The starting design is a 69-residue minibinder, modelled against an intracellular proteinase inhibitor BsuPI domain-containing protein from unclassified Gemmatimonadaceae, possibly one domain of it.

Target: MNGRVSFVLMTIAVLAFACTRSRTIESSSTNKSAHKKGTAVASALDVRVDDGVHFQLHVMNDGDRKVELNFENGMTHDIAVLDERGRQVWRWSDGRLFTAAYQNKVLRTHDTLSFNESWKDPAPGRYVAVARLVSQNFPQEQRVAFAVR

Starting binder: MKTLRGLTEEQVKKFLKFLNEYAAKYGVKVIAEILPDKRLLVEVWDKDDNKYEFYAYFNEKGEVKTSPV

In silico complex, binder last:
Amino acid sequence: MNGRVSFVLMTIAVLAFACTRSRTIESSSTNKSAHKKGTAVASALDVRVDDGVHFQLHVMNDGDRKVELNFENGMTHDIAVLDERGRQVWRWSDGRLFTAAYQNKVLRTHDTLSFNESWKDPAPGRYVAVARLVSQNFPQEQRVAFAVR
Amino acid sequence: MKTLRGLTEEQVKKFLKFLNEYAAKYGVKVIAEILPDKRLLVEVWDKDDNKYEFYAYFNEKGEVKTSPV
């Protein structure tokens, strides 16, 4: 029948523990893996450790109609890194200033939007990346474990 | 707002005012970063996603001025 991806994705989430090439499960397991109604937007976070740490948050319109992503200000996304104790050791928005203007981005069906950011000179350790799309109408959050040698 | 990487609250307010006015005037997306060496980097994205940059600084009167990268 319709291979219900919800449970399979959770099993695959164990494999996403493989740090440098982790594929995330869909971020909002409560909404996106099991539900088609009301939610057309999905996301994935890729983390690559190679001369620093590189984050790529992908946001996809998996629905059959265009959507408009709404943002209250210029901060459309953010990325935080937590250590093994859950403490924030880095945040992309720290030291940045964003404009107040409301932002909108149309995402056509099957289009993607990507955000690429880097953490320079990370200390060795084990971490969790927490990437967010800071959308008022389609918020997304993805978590990926990774390690720096 | 609190002090951000050595800028006072007043400096942050003035810089934000500059950034918002710049973004509105040219219809662009603007993100700024206070660099570790305290230079103010302004990154600009036009409607076609072309990016350009410049530095900002405070003159002796506390006014925001710009300079090339």
């Amino acid at each position: 029948m319709n291979g219900r991806v919800s449970f399979v994705l959770m099993t695959i989430a164990v494999l996403a523990f493989a740090c440098t090439r982790s594929r995330t499960i869909e971020s909002s397991s409560t909404n996106k893996s099991a539900h088609k109604k009301g939610t057309a937007v999905a996301s994935a976070l890729d983390v690559r450790v190679d001369d620093g740490v590189h984050f790529q948050l992908h946001v996809m319109n998996d629905g059959d109609r265009k959507v408009e992503l709404n943002f209250e200000n210029g901060m459309t996304h953010d990325i935080a890194v937590l250590d093994e104790r859950g403490r924030q050791v880095w945040r992309w928005s720290d030291g940045r200033l964003f404009t107040a203007a409301y932002q909108n981005k149309v995402l056509r069906t099957h289009d993607t939007l990507s955000f690429n950011e880097s953490w320079k000179d990370p200390a060795p350790g084990r971490y969790v990346a927490v990437a967010r799309l800071v959308s008022q109408n389609f918020p997304q959050e993805q978590r990926v474990a990774f390690a720096v040698r | 707002m609190k002090t951000l990487r050595g800028l006072t609250e007043e400096q942050v307010k003035k810089f934000l005012k500059f950034l918002n006015e710049y973004a509105a005037k040219y219809g662009v997306k603007v993100i700024a970063e206070i660099l570790p060496d305290k230079r103010l980097l302004v990154e600009v994205w036009d409607k076609d996603d072309n990016k350009y940059e410049f530095y900002a600084y405070f003159n002796e009167k506390g006014e925001v001025k710009t300079s090339p990268v």

The binder lies along a target loop running from Asp94 to Ala100. In its first strand, Ala32 and Ile34 form backbone hydrogen bonds with target Leu97 and Gly95, Glu33 pairs with Arg96, and Ile31 meets Arg96 and Phe98. Binder Leu4, Phe15, Leu16 and Leu19 gather around Leu97, while Asn20 reaches Thr99 and Ala100. All structures and effects here come from computation, and none has been confirmed by experiment.

The first mutant has arginine in place of Glu33, and predicted affinity falls sharply. The glutamate forms a salt bridge with target Arg96, whereas the mutant has no reliable pose. Setting two positive charges side by side is a likely cause.

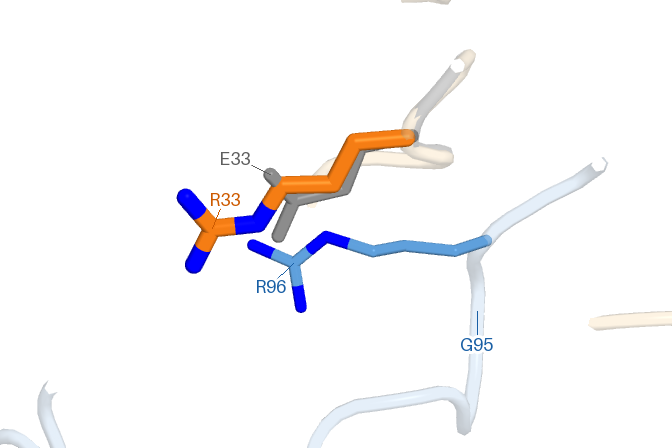
Arginine in place of Glu33, overlaid on the earlier pose near target Gly95 and Arg96, with the old side chain gray, the new one orange and target residues blue. Dashes in these pictures mark polar contacts in a single prediction; a bond that most other predictions lack is treated as absent in the text.

Alanine in place of Glu33 is computed to be strongly unfavorable, again without a dependable pose. Alanine cannot repel target Arg96, so losing the glutamate's salt bridge and packing appears to be damaging enough.

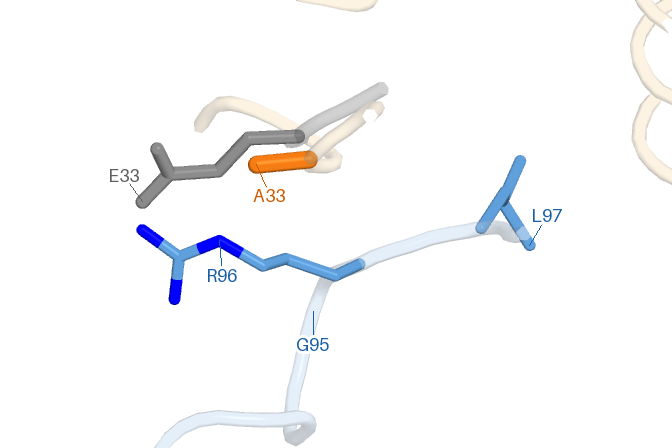
Alanine in place of Glu33, overlaid on the earlier pose near target Arg96.

With proline in place of Ala32, predicted affinity falls steeply and the binder's placement becomes uncertain. Proline lacks an amide hydrogen and restricts the backbone, which probably disrupts the strand's hydrogen bonding to target Leu97.

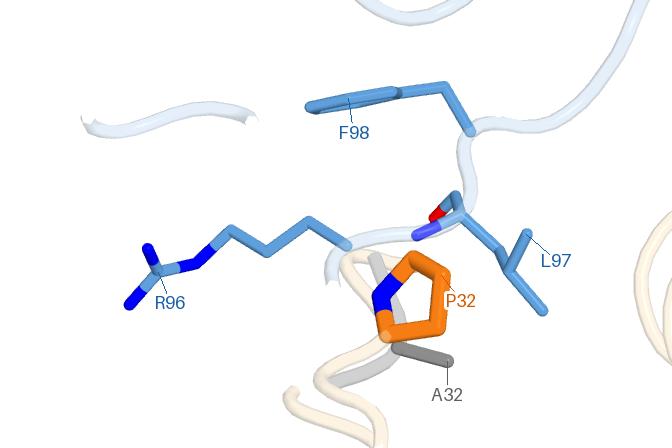
Proline in place of Ala32, overlaid on the earlier pose near target Arg96, Leu97 and Phe98.

Alanine in place of Arg5 raises predicted affinity, and this mutant becomes the baseline. The arginine rests against target Asp94 and Gly95, while alanine makes no lasting contact. The binder shifts: its Leu4 draws back from target Leu97, Ile34 settles against Gly95 and Leu97, and Leu40 reaches Leu97. The gain may come from this repacking.

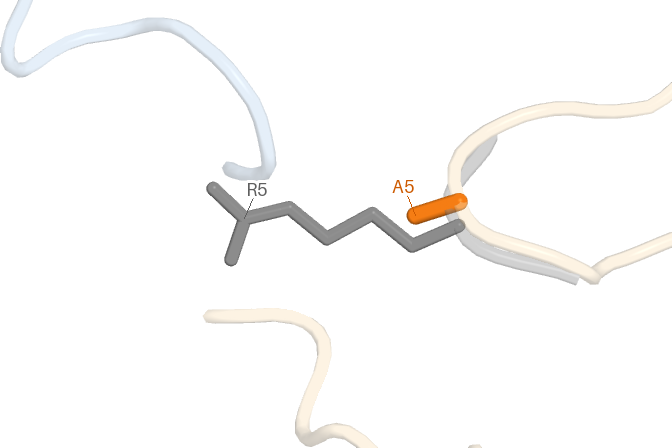
Alanine in place of Arg5, with the old binder overlaid on the new pose.

Isoleucine in place of Lys29 is computed to be unfavorable. The lysine's hydrogen bond to target Thr76 gives way to packing against Thr76 and Gln103. Binder Ala23 and Val30 also gain contact with target Thr99, and Trp45 with Phe115, but these additions apparently do not repay the lost polar bond.

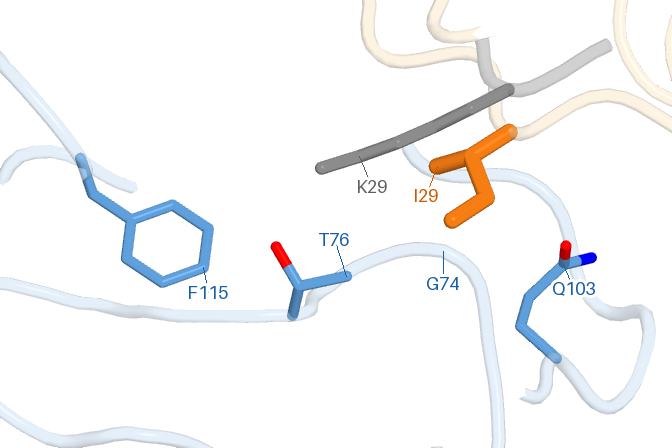
Isoleucine in place of Lys29, with target Thr76, Gln103 and Phe115.

Predicted affinity falls a long way with alanine in place of Val12, and no credible pose emerges. This helix residue only grazes target Leu97, so its contacts explain little. Valine may instead support the binder's own core.

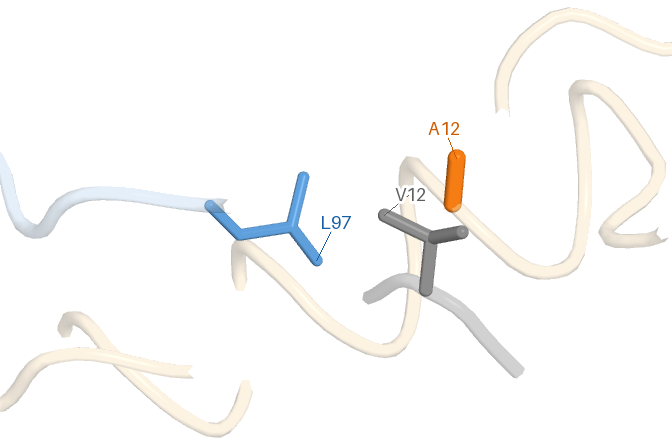
Alanine in place of Val12, with target Leu97.

For lysine in place of Leu16, predicted affinity rises, and the change joins the baseline. Both side chains lie against target Leu97, so the contacts do not account for the gain. Lysine's hydrocarbon stem may preserve the packing while its charged tip faces water.

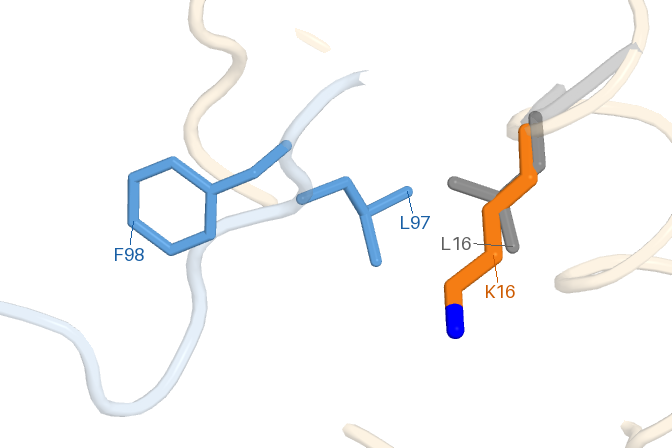
Lysine in place of Leu16, with target Leu97 and Phe98.

Methionine in place of Leu4, together with glutamine in place of Asn20, is computed to be highly unfavorable. Position 4 loses its faint contact with target Leu97. Glutamine touches Thr99 and Ala100 but lacks asparagine's hydrogen bond to the Ala100 backbone, perhaps because it is too long. Neither change can be blamed alone.

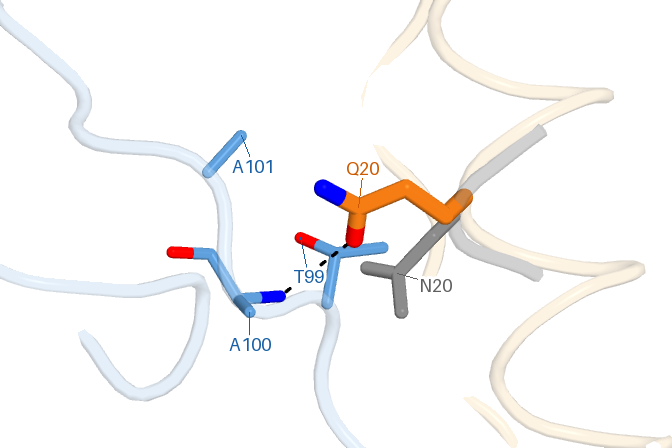
Glutamine in place of Asn20, with target Thr99, Ala100 and Ala101.

Lysine in place of Ala23 brings a large fall in predicted affinity. The alanine, on the helix, just brushes target Thr99, and the mutant cannot be placed reliably. There may be too little room for a long side chain.

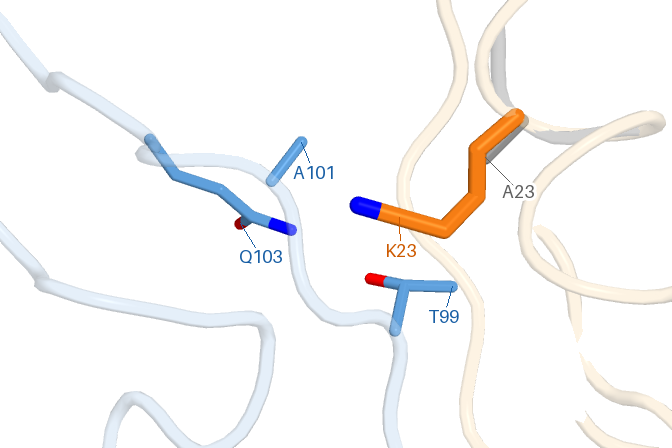
Lysine in place of Ala23, overlaid on the earlier pose near target Thr99, Ala101 and Gln103.

The next mutant combines arginine in place of Lys29 with serine in place of Asp46, and predicted affinity falls heavily. In the baseline, Lys29 hydrogen-bonds to target Thr76 and Asp46 has no stable target contact. The mutant's pose is uncertain, and either change could be responsible.

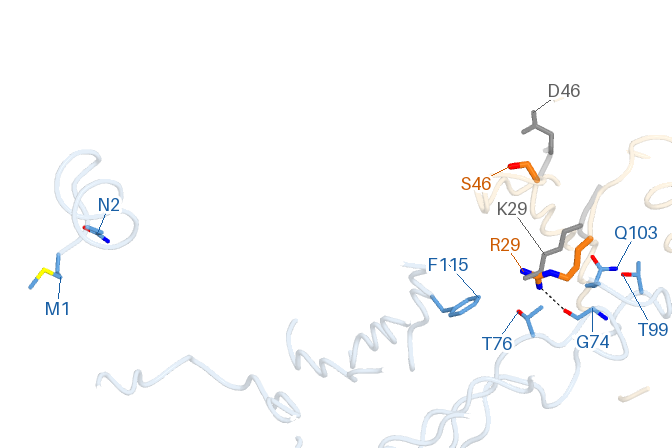
Arginine in place of Lys29 and serine in place of Asp46, with target residues including Asn2, Thr76 and Gln103.

Valine in place of Ala23 is computed to be very unfavorable. It makes fuller contact with target Thr99 than alanine does, but the binder shifts. Taken with the lysine result, this suggests that the helix needs a small residue here to sit properly.

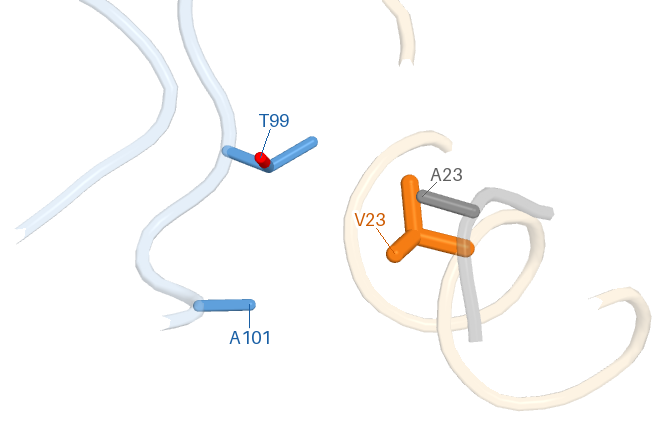
Valine in place of Ala23, with target Thr99 and Ala101.

With valine in place of Asn20 and arginine in place of Glu33, predicted affinity falls sharply and no trustworthy pose remains. Valine cannot make the side-chain hydrogen bond to target Ala100, and arginine cannot form the salt bridge with Arg96. Arginine alone was already very costly, so this says little about valine.

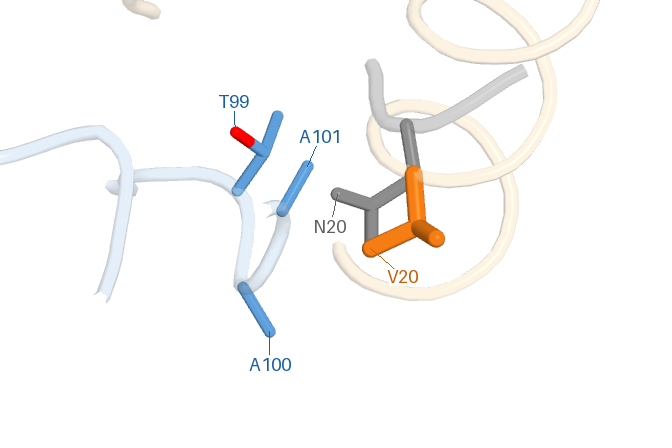
Valine in place of Asn20, with target Thr99, Ala100 and Ala101.

Tyrosine in place of Leu4 and lysine in place of Ala5 are together computed to be favorable, and both enter the baseline. The old pair offers only a glancing contact with target Leu97. Now tyrosine hydrogen-bonds to the Gly95 backbone, lysine forms a salt bridge with Asp94, and both lie against Gly95. These polar partners plausibly suit the loop's acid and accessible backbone, though their separate shares are unknown.

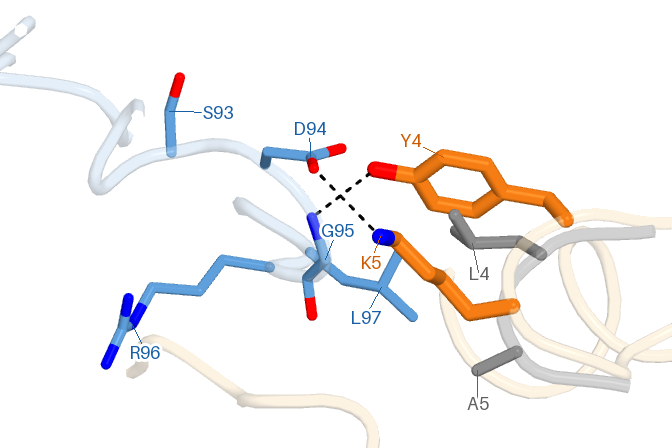
Tyrosine in place of Leu4 and lysine in place of Ala5, with target Ser93 through Leu97.

Alanine in place of Asp49 lowers predicted affinity. A slight contact with target Val5 disappears and the binder moves, losing its Lys5 salt bridge, its Lys29 hydrogen bond and Ile34's packing against target Gly95. New contacts with target Thr99, Gln103 and Lys105 evidently do not compensate. The aspartate may help indirectly, by steadying the pose.

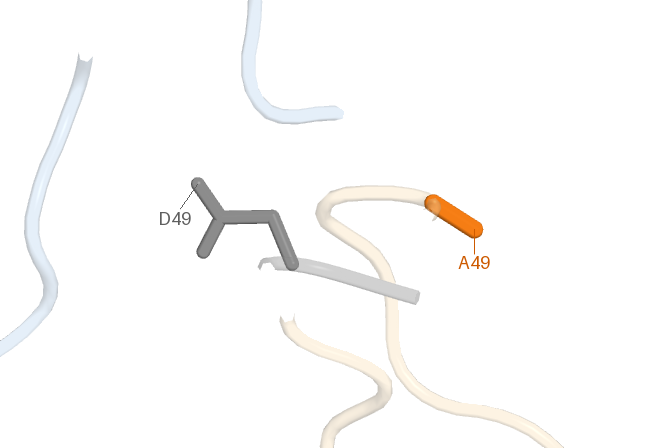
Alanine in place of Asp49, with the old binder overlaid on the new pose.

Histidine in place of Asn20 is computed to be unfavorable. It only skims target Thr99 and loses the hydrogen bond to the Ala100 backbone. As with glutamine, a larger polar side chain seems unable to reproduce asparagine's geometry.

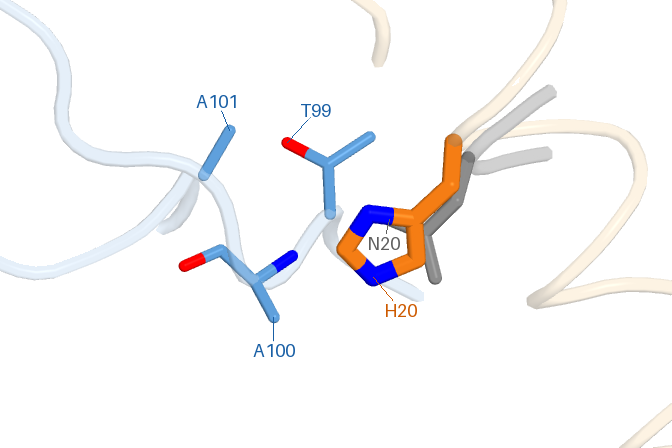
Histidine in place of Asn20, with target Thr99, Ala100 and Ala101.

Predicted affinity falls steeply with leucine in place of Tyr4 and asparagine in place of Asp46, leaving the pose unresolved. Leucine has no hydroxyl to offer target Gly95. However, both mutants that replace Asp46 fare poorly, so that residue may matter despite having no regular target contact.

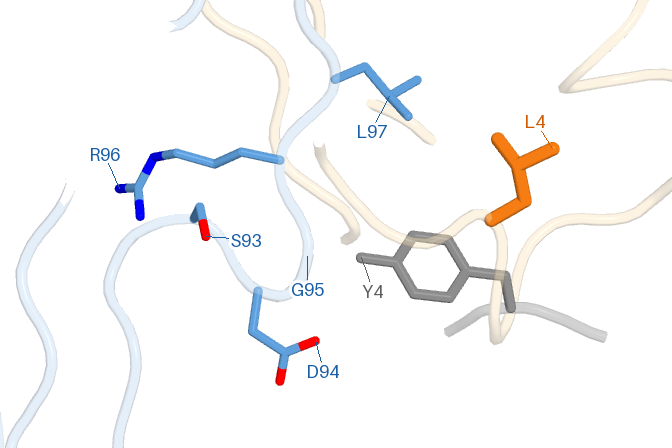
Leucine in place of Tyr4, overlaid on the earlier pose near target Asp94, Gly95 and Leu97.

Phenylalanine in place of Lys16, paired with asparagine in place of Ile34, is computed to be strongly unfavorable. Both original residues touch target Leu97, and the mutant finds no convincing pose. The ring may crowd that leucine, or asparagine may spoil its nonpolar surroundings, but the two effects cannot be separated.

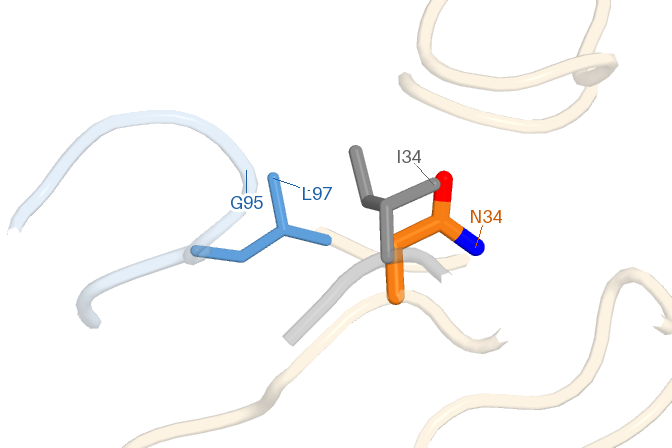
Asparagine in place of Ile34, with target Gly95 and Leu97.

With leucine in place of Ala32, predicted affinity falls greatly and the binder has no settled placement. Unlike proline, leucine retains the backbone groups needed to bond with target Leu97, so its bulk probably keeps the two chains from approaching closely.

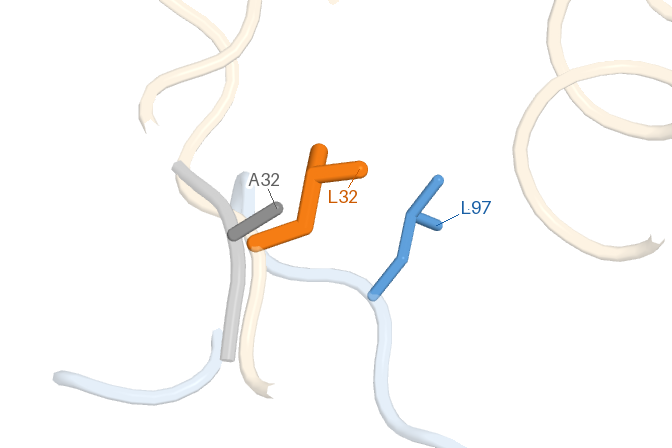
Leucine in place of Ala32, with target Leu97.

The best design overall carries Tyr4, Lys5 and Lys16 in place of the original Leu4, Arg5 and Leu16. Its predicted affinity is far above the starting design's, and its interface is modelled with confidence.

Final binder: MKTYKGLTEEQVKKFKKFLNEYAAKYGVKVIAEILPDKRLLVEVWDKDDNKYEFYAYFNEKGEVKTSPV

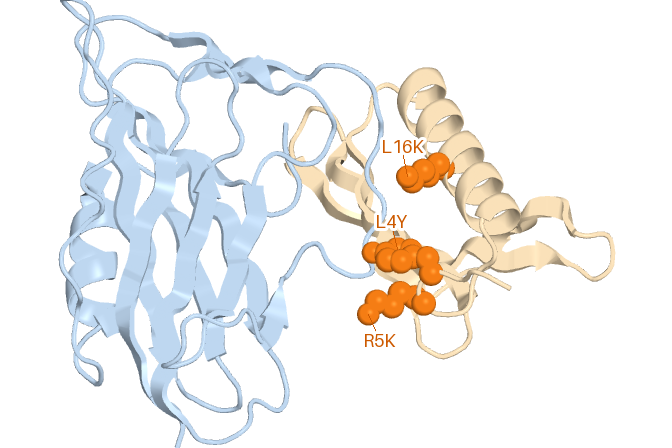
The final complex, with the target pale blue, the binder pale orange and side chains that differ from the start as orange spheres.

The predictions favor a binder that pairs a strand with the target's loop through the backbones of positions 32 and 34, keeping alanine at 32 and glutamate at 33 opposite target Arg96. Target Leu97 is surrounded by hydrocarbon from binder Lys16, Leu19, Ile34 and Leu40. Binder Ile31 covers target Trp92 and Phe98, and Trp45 meets target Arg4, although neither position was varied.

Around this center, the predictions favor well-placed polar groups: Tyr4 and Lys5 for target Gly95 and Asp94, Asn20 for the Ala100 backbone, and Lys29 for Thr76. They argue against proline or bulk at 32, larger residues at 23, removing the acid at 33, and trading hydrogen bonds for extra packing. Binder Val12 and Asp49 also appear worth keeping, even though they hardly reach the target.